Target, a DUF3006 domain-containing protein from Lachnospiraceae: MNIAEGTMAVIDRIEDGIVTVELEDETIVHWKKEEMPEGIKEGYVLCYQKGQWVIDMAAYEKRKREIEEMLFDFFD

Starting nanobody, numbered sequentially: QVQLQESGGGSVQAGGSLRLSCVASGSILSIVLMDWYRQAPGKQRELVAGIFSSGIEVYGDFVKGRFTISRDNAKNTVYLQMDSLKPEDTAVYYCAAIKLLPSGERLNYWGHGTQVTVSS

Predicted starting complex, target first:
């Protein structure tokens, strides 16, 4: 799989040394945990930079806030 | 891409019950919220219930405890249990899914709808 610079992904599952992610283009990909940055957890957001996945904590926090906003929209 | 398939609609007498199902398939990992909406002829589509991936449930005011949303994650299926049905509940019921992409972009997916008809 050829991953473009700046491609973003969300971690769905880390299981048996395999990390399952969904990319921005809705592609589902499996990676070896060894090829991932240290400290990854399910639900984290990744960005592909210079041939490596990097944790994007700002995007993760923004994602959490967006989900909270959806909940508020129901209670408006 | 996400595909939603509703089922369980039909005709019942007032006071009866129906259970709607919505099966999600495709690229479903980033779905954060699944909803049921309904639309009666000549009326605007309105929220019935929603369930977040966290398990939080929300309901429209008109539901008043008569409907229950639930989720079976193993089957990627959301259910709407509809009890104490009234003629006013007659509508096409639509399943919707909200996907939140890693960048923060929202994508909305809709099912084709299932008819619910409640006779007096």
């Amino acid at each position: 799989m050829n991953i473009a610079e700046g491609t973003m992904a969300v971690i769905d599952r880390i299981e048996d040394g395999i990390v399952t992610v969904e990319l921005e283009d809705e592609t589902i990909v499996h990676w070896k945990k060894e090829e991932m940055p240290e400290g990854i957890k399910e639900g984290y957001v990744l960005c592909y930079q210079k041939g490596q996945w990097v944790i994007d904590m700002a995007a993760y926090e923004k994602r959490k806030r967006e989900i909270e906003e959806m909940l508020f929209d129901f209670f408006d | 891409q996400v595909q939603l398939q509703e089922s369980g609609g039909g005709s019942v007498q007032a006071g009866g019950s129906l259970r709607l199902s919505c099966v999600a398939s495709g690229s479903i990992l980033s779905i954060v919220l699944m909803d049921w909406y309904r639309q009666a002829p000549g009326k605007q589509r309105e929220l019935v219930a929603g369930i977040f991936s966290s398990g939080i449930e929300v309901y429209g005011d008109f539901v008043k405890g008569r409907f229950t949303i639930s989720r079976d994650n193993a089957k990627n299926t959301v259910y709407l249990q509809m009890d104490s049905l009234k003629p006013e509940d007659t509508a096409v019921y639509y399943c919707a899914a909200i996907k939140l992409l890693p960048s923060g972009e929202r994508l909305n997916y809709w099912g084709h709808g299932t008819q619910v008809t409640v006779s007096s």

All structures and outcomes here come from computation rather than experiment.

## Step 1

Problem: Does S30F weaken or strengthen the binder's grip on the target?

Solution: It greatly weakens the predicted grip. In CDR1, S30 hydrogen-bonds to target E22. Phenylalanine trades those bonds for packing against target V10, E22 and L23, and probably crowds a polar site. The starting design remains the parent.

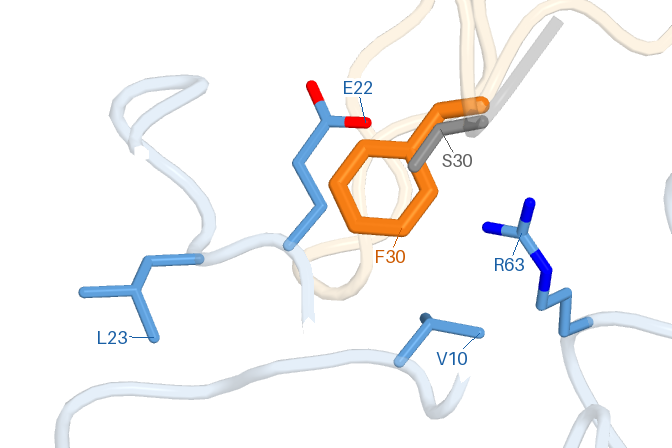
S30F near target V10, E22 and L23, with the old side chain gray, the new one orange and target residues blue. The close-ups each come from a single predicted structure, whose polar contacts are dashed; the text follows the consensus of the predictions, so the two can differ.

## Step 2

Problem: What happens to binding when the binder carries S27N/P102L/L107R?

Solution: Predicted binding deteriorates, so the parent stays. N27 loses a hydrogen bond to target E26, although R107 gains a salt bridge there. In CDR3, L102 reaches target V45 but leaves V10 and L23, which compact proline may fit better.

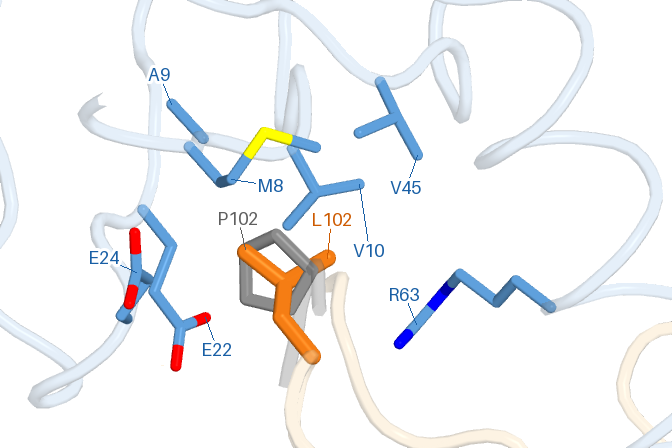
P102L near target M8, A9, V10, E24 and V45.

## Step 3

Problem: Consider L29E. Does it raise, lower or preserve binding?

Solution: It raises predicted binding and is carried forward. Like leucine, this CDR1 glutamate touches target D12 and I28 and keeps a backbone hydrogen bond to E22. Binder K99 and L107 gain packing, but an acid beside target D12 and E22 should be repelled, so the contacts do not fully explain the improvement.

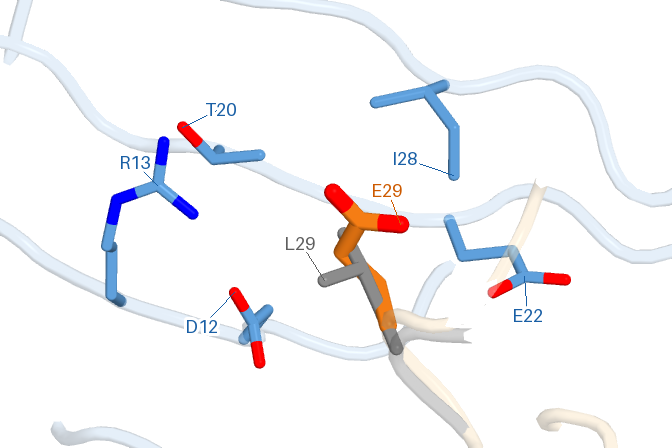
L29E near target D12, R13, E22 and I28.

## Step 4

Problem: After I28Y/L101F/Y109F, how well does the binder bind?

Solution: Far less well in the model, so the parent stays. Y28 gains hydrogen bonds to target D12 and E42, but F109 lacks the hydroxyl that bonds to target E26. F101 shifts from target E24 to E26, and binder S103 loses a hydrogen bond to E24. The CDR3 losses may outweigh the CDR1 gains.

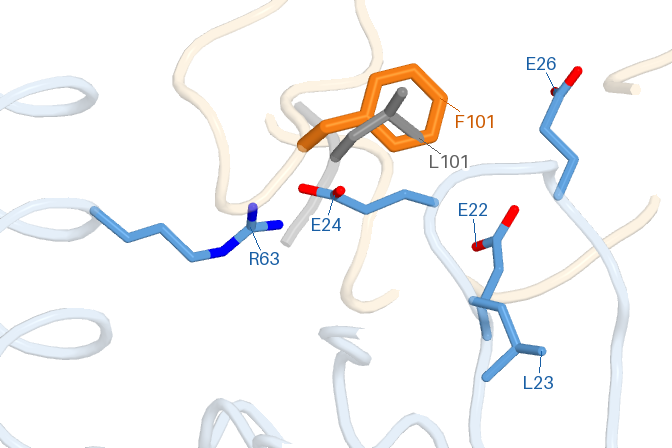
L101F near target E24 and E26.

## Step 5

Problem: Does F52V/I56L loosen or tighten the grip?

Solution: It loosens the predicted grip and is dropped. In CDR2, F52 spans the target's helical I67, M70, L71 and F74, while valine reaches only L71. Position 56 touches target L71 either way, so lost hydrophobic coverage at 52 is the likelier cause.

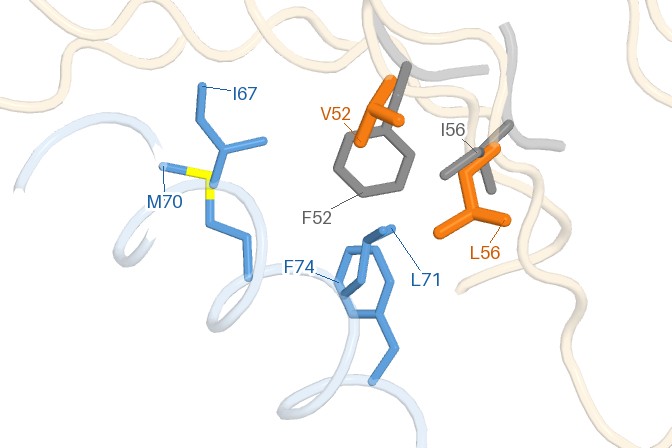
F52V/I56L near target I67, M70, L71 and F74.

## Step 6

Problem: What happens to binding with L100G?

Solution: Predicted binding deteriorates sharply, with no reliable pose, and the parent stays. In CDR3, L100 nestles against target R63, E66, I67 and M70. Glycine removes that side chain and adds flexibility, suggesting that this position anchors the loop.

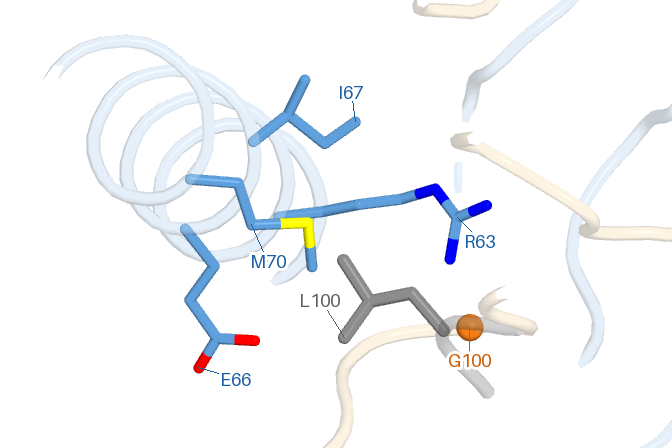
L100G overlaid on the parent's pose, near target R63, E66, I67 and M70.

## Step 7

Problem: Consider S27G/L100Y. Is binding raised, lowered or preserved?

Solution: Modelled binding is greatly lowered, and the parent stays. Glycine removes the serine side chain that touches target E26 and I28, while tyrosine may push a hydroxyl into leucine's partly hydrophobic site. Without a trustworthy pose, the cause remains uncertain.

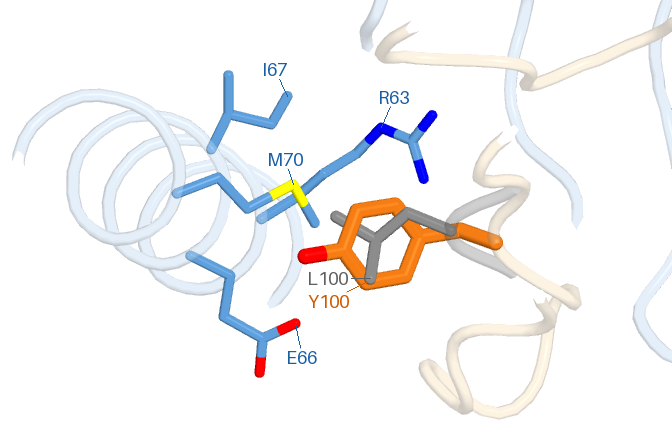
L100Y overlaid on the parent's pose, near target R63, E66, I67 and M70.

## Step 8

Problem: After P102D/R106Y/L107I, how well does the binder bind?

Solution: Far less well by prediction, with no dependable pose, so the parent stays. Its P102 rests against target M8, A9, V10, L23 and E24, a largely nonpolar patch with one acid that probably disfavors aspartate. Altering R106 and L107, which touch target M70 and E26 respectively, may also contribute.

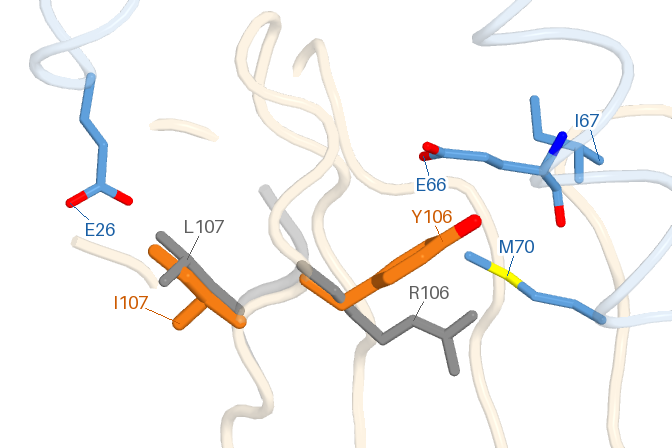
R106Y/L107I overlaid on the parent's pose, near target E26, E66 and M70.

## Step 9

Problem: Does L100F/N108D weaken or strengthen the grip?

Solution: It strengthens the predicted grip, and both mutations join L29E in the parent. F100 keeps leucine's backbone hydrogen bond to target R63 and its packing against R63, E66, I67 and M70. Position 108 makes no lasting contact before or after. A larger ring without a hydroxyl plausibly fills the site better, though its effect is not isolated.

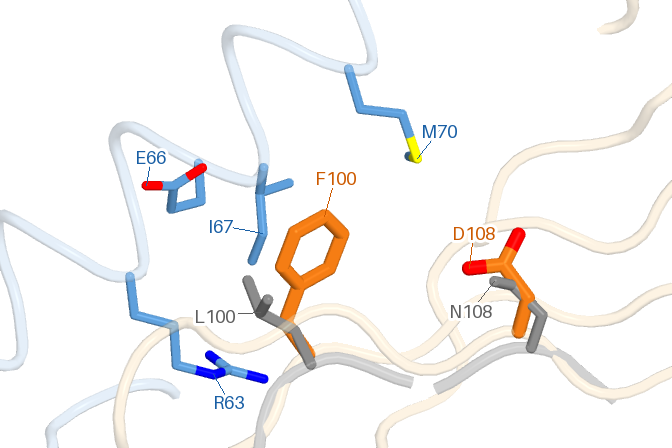
L100F/N108D with target R63, E66, I67 and M70.

## Step 10

Problem: What happens when the binder carries S30A/L33R/G104P?

Solution: Computed binding falls steeply, leaving the pose uncertain and the parent unchanged. Alanine lacks the hydroxyl that bonds to target E22, arginine brings charge where L33 meets target M70 and F74, and proline may strain CDR3. Any of these could matter.

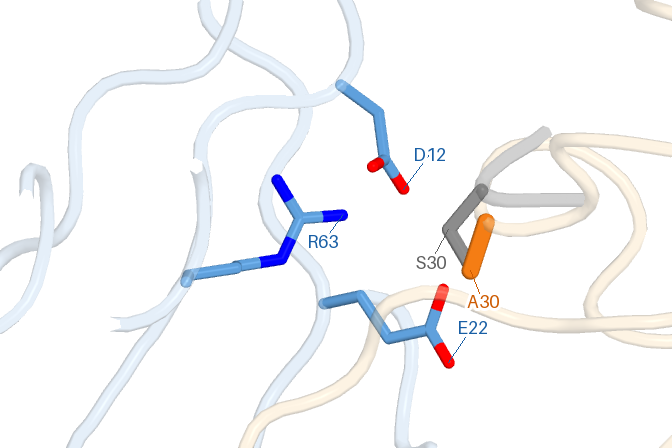
S30A overlaid on the parent's pose, near target D12, E22 and R63.

## Step 11

Problem: Consider L101Y/Y109Q. Does it raise, lower or preserve binding?

Solution: It greatly lowers predicted binding, yields no convincing pose and is dropped. In the parent, L101 touches target E24 and has a backbone hydrogen bond to R63, while Y109 bonds to target E26. Tyrosine may be too bulky at 101, and glutamine too short at 109.

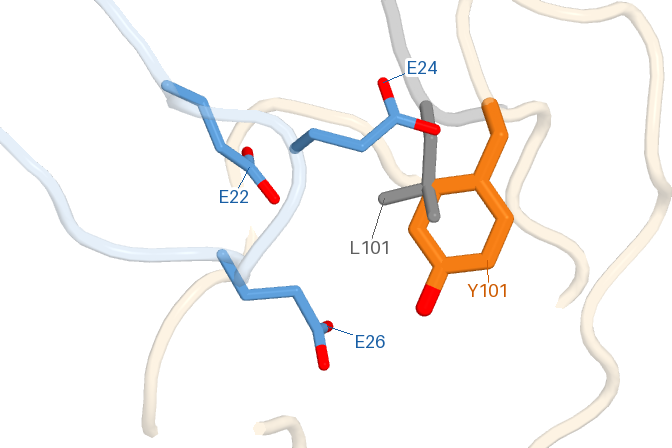
L101Y overlaid on the parent's pose, near target E22, E24 and E26.

## Step 12

Problem: After E29K/S30E/G104A, how well does the binder bind?

Solution: Better in the model, and this becomes the parent. K29 gives up the parent's salt bridge to target R13 but stays against D12, whose charge may suit lysine. E30 exchanges a hydrogen bond to target E22 for a salt bridge to R63 and packing against V10 and D12, despite the latter's like charge. A104 settles against target K62, R63 and E66, which glycine only grazes. The three contributions cannot be separated.

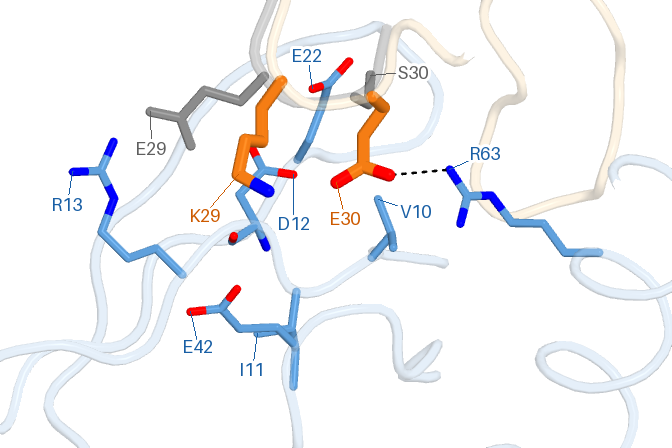
E29K/S30E near target V10, D12, R13, E22 and R63.

## Step 13

Problem: Does L101N/L107N loosen or tighten the grip?

Solution: It greatly loosens the predicted grip, with no reliable pose, so the parent stays. L101 lies against target E24, whereas L107 only brushes target E26. Losing leucine's nonpolar packing at 101 therefore seems the likelier cause.

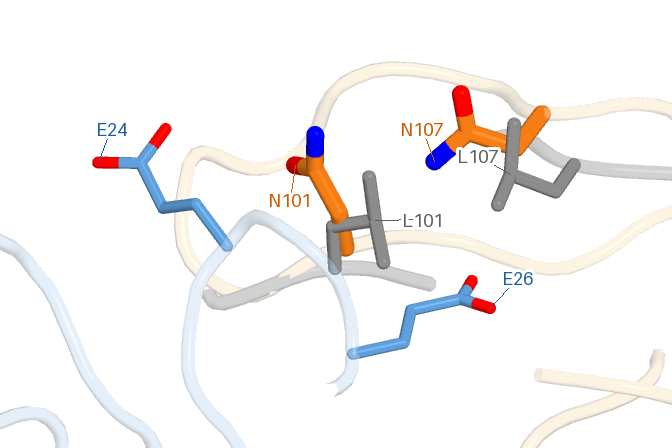
L101N/L107N overlaid on the parent's pose, near target E24 and E26.

## Step 14

Problem: What happens to binding with V58W?

Solution: Predicted binding stays about level, and the parent keeps valine. Both CDR2 side chains touch target F74 and F75, so the extra bulk appears tolerated without finding new partners.

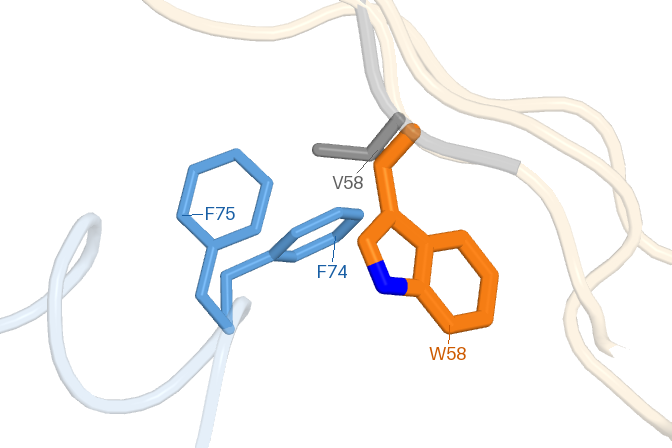
V58W near target F74 and F75.

## Step 15

Problem: Consider F52I/I56V/L101W. Is binding raised, lowered or preserved?

Solution: Computed binding is much lower, the pose is uncertain and the parent stays. F52 and I56 together cover target M70, L71, F74 and F75, and smaller side chains probably cover less. Tryptophan may also crowd leucine's place beside target E24.

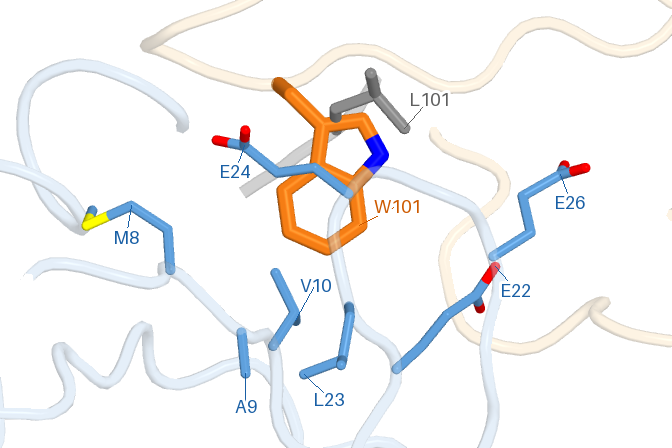
L101W near target E22, L23, E24 and E26.

## Step 16

Problem: After S27R/P102K, how well does the binder bind?

Solution: Far less well by prediction, with no settled pose, so the parent stays. Arginine replaces a serine bonded to target E26, and lysine replaces the proline seated on the patch around target V10. Despite nearby target acids, positive charge apparently cannot substitute for close fit.

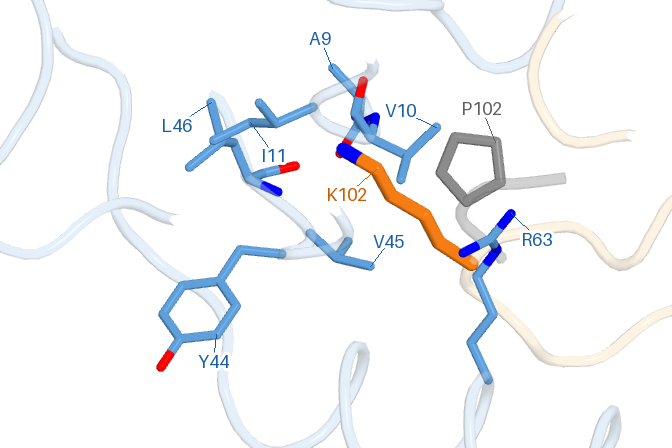
P102K overlaid on the parent's pose, near target A9, V10 and V45.

## Step 17

Problem: Does E30D/V32P/S103A weaken or strengthen the grip?

Solution: It greatly weakens the predicted grip and is dropped. The shorter D30 loses the salt bridge to target R63 yet remains beside acidic D12, probably leaving repulsion uncompensated. A103 loses a side-chain hydrogen bond to target E24 and contact with M8. P32, like valine, touches target I67 but may distort CDR1.

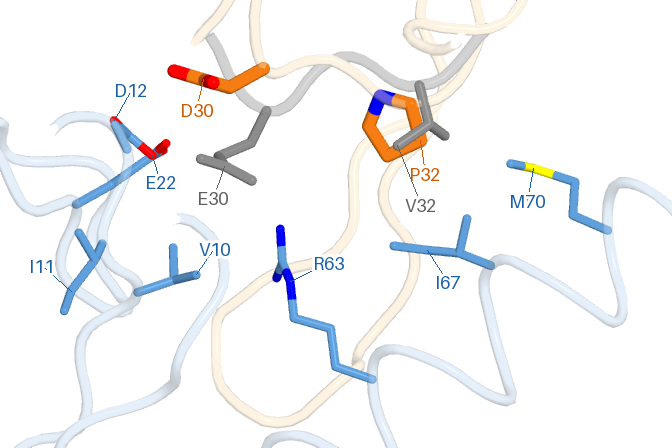
E30D/V32P near target D12, R63 and I67.

## What the predictions favor

The best design carries L29K/S30E/L100F/G104A/N108D and is predicted to bind far better than the starting nanobody.

Its sequence: QVQLQESGGGSVQAGGSLRLSCVASGSIKEIVLMDWYRQAPGKQRELVAGIFSSGIEVYGDFVKGRFTISRDNAKNTVYLQMDSLKPEDTAVYYCAAIKFLPSAERLDYWGHGTQVTVSS

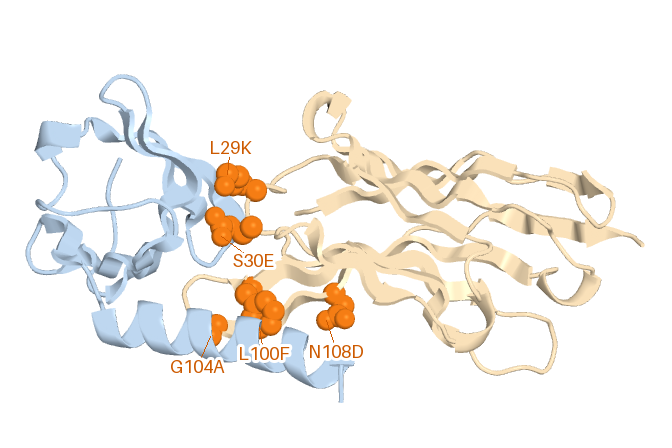
The final complex, with the target pale blue, the binder pale orange and mutated side chains as orange spheres.

Against the target's helical I67, M70, L71, F74 and F75, the predictions favor hydrophobic binder residues: F100 and F52, supported by L33, I56 and either valine or tryptophan at 58. Small A104 fits beside target K62, R63 and E66.

Elsewhere, they favor compact P102 on the patch around target V10, and L101 beside target E24. Binder S27, S103 and Y109 offer hydroxyls to target E24 or E26, K99 pairs with target E22 and E26, and E30, alongside K29, is long enough to reach target R63.

They disfavor glycine at 100 and phenylalanine at 30. Combined mutations also suggest, less conclusively, avoiding a smaller residue at 52, charge at 33 or 102, tyrosine at 100, and aromatic or polar replacements for L101.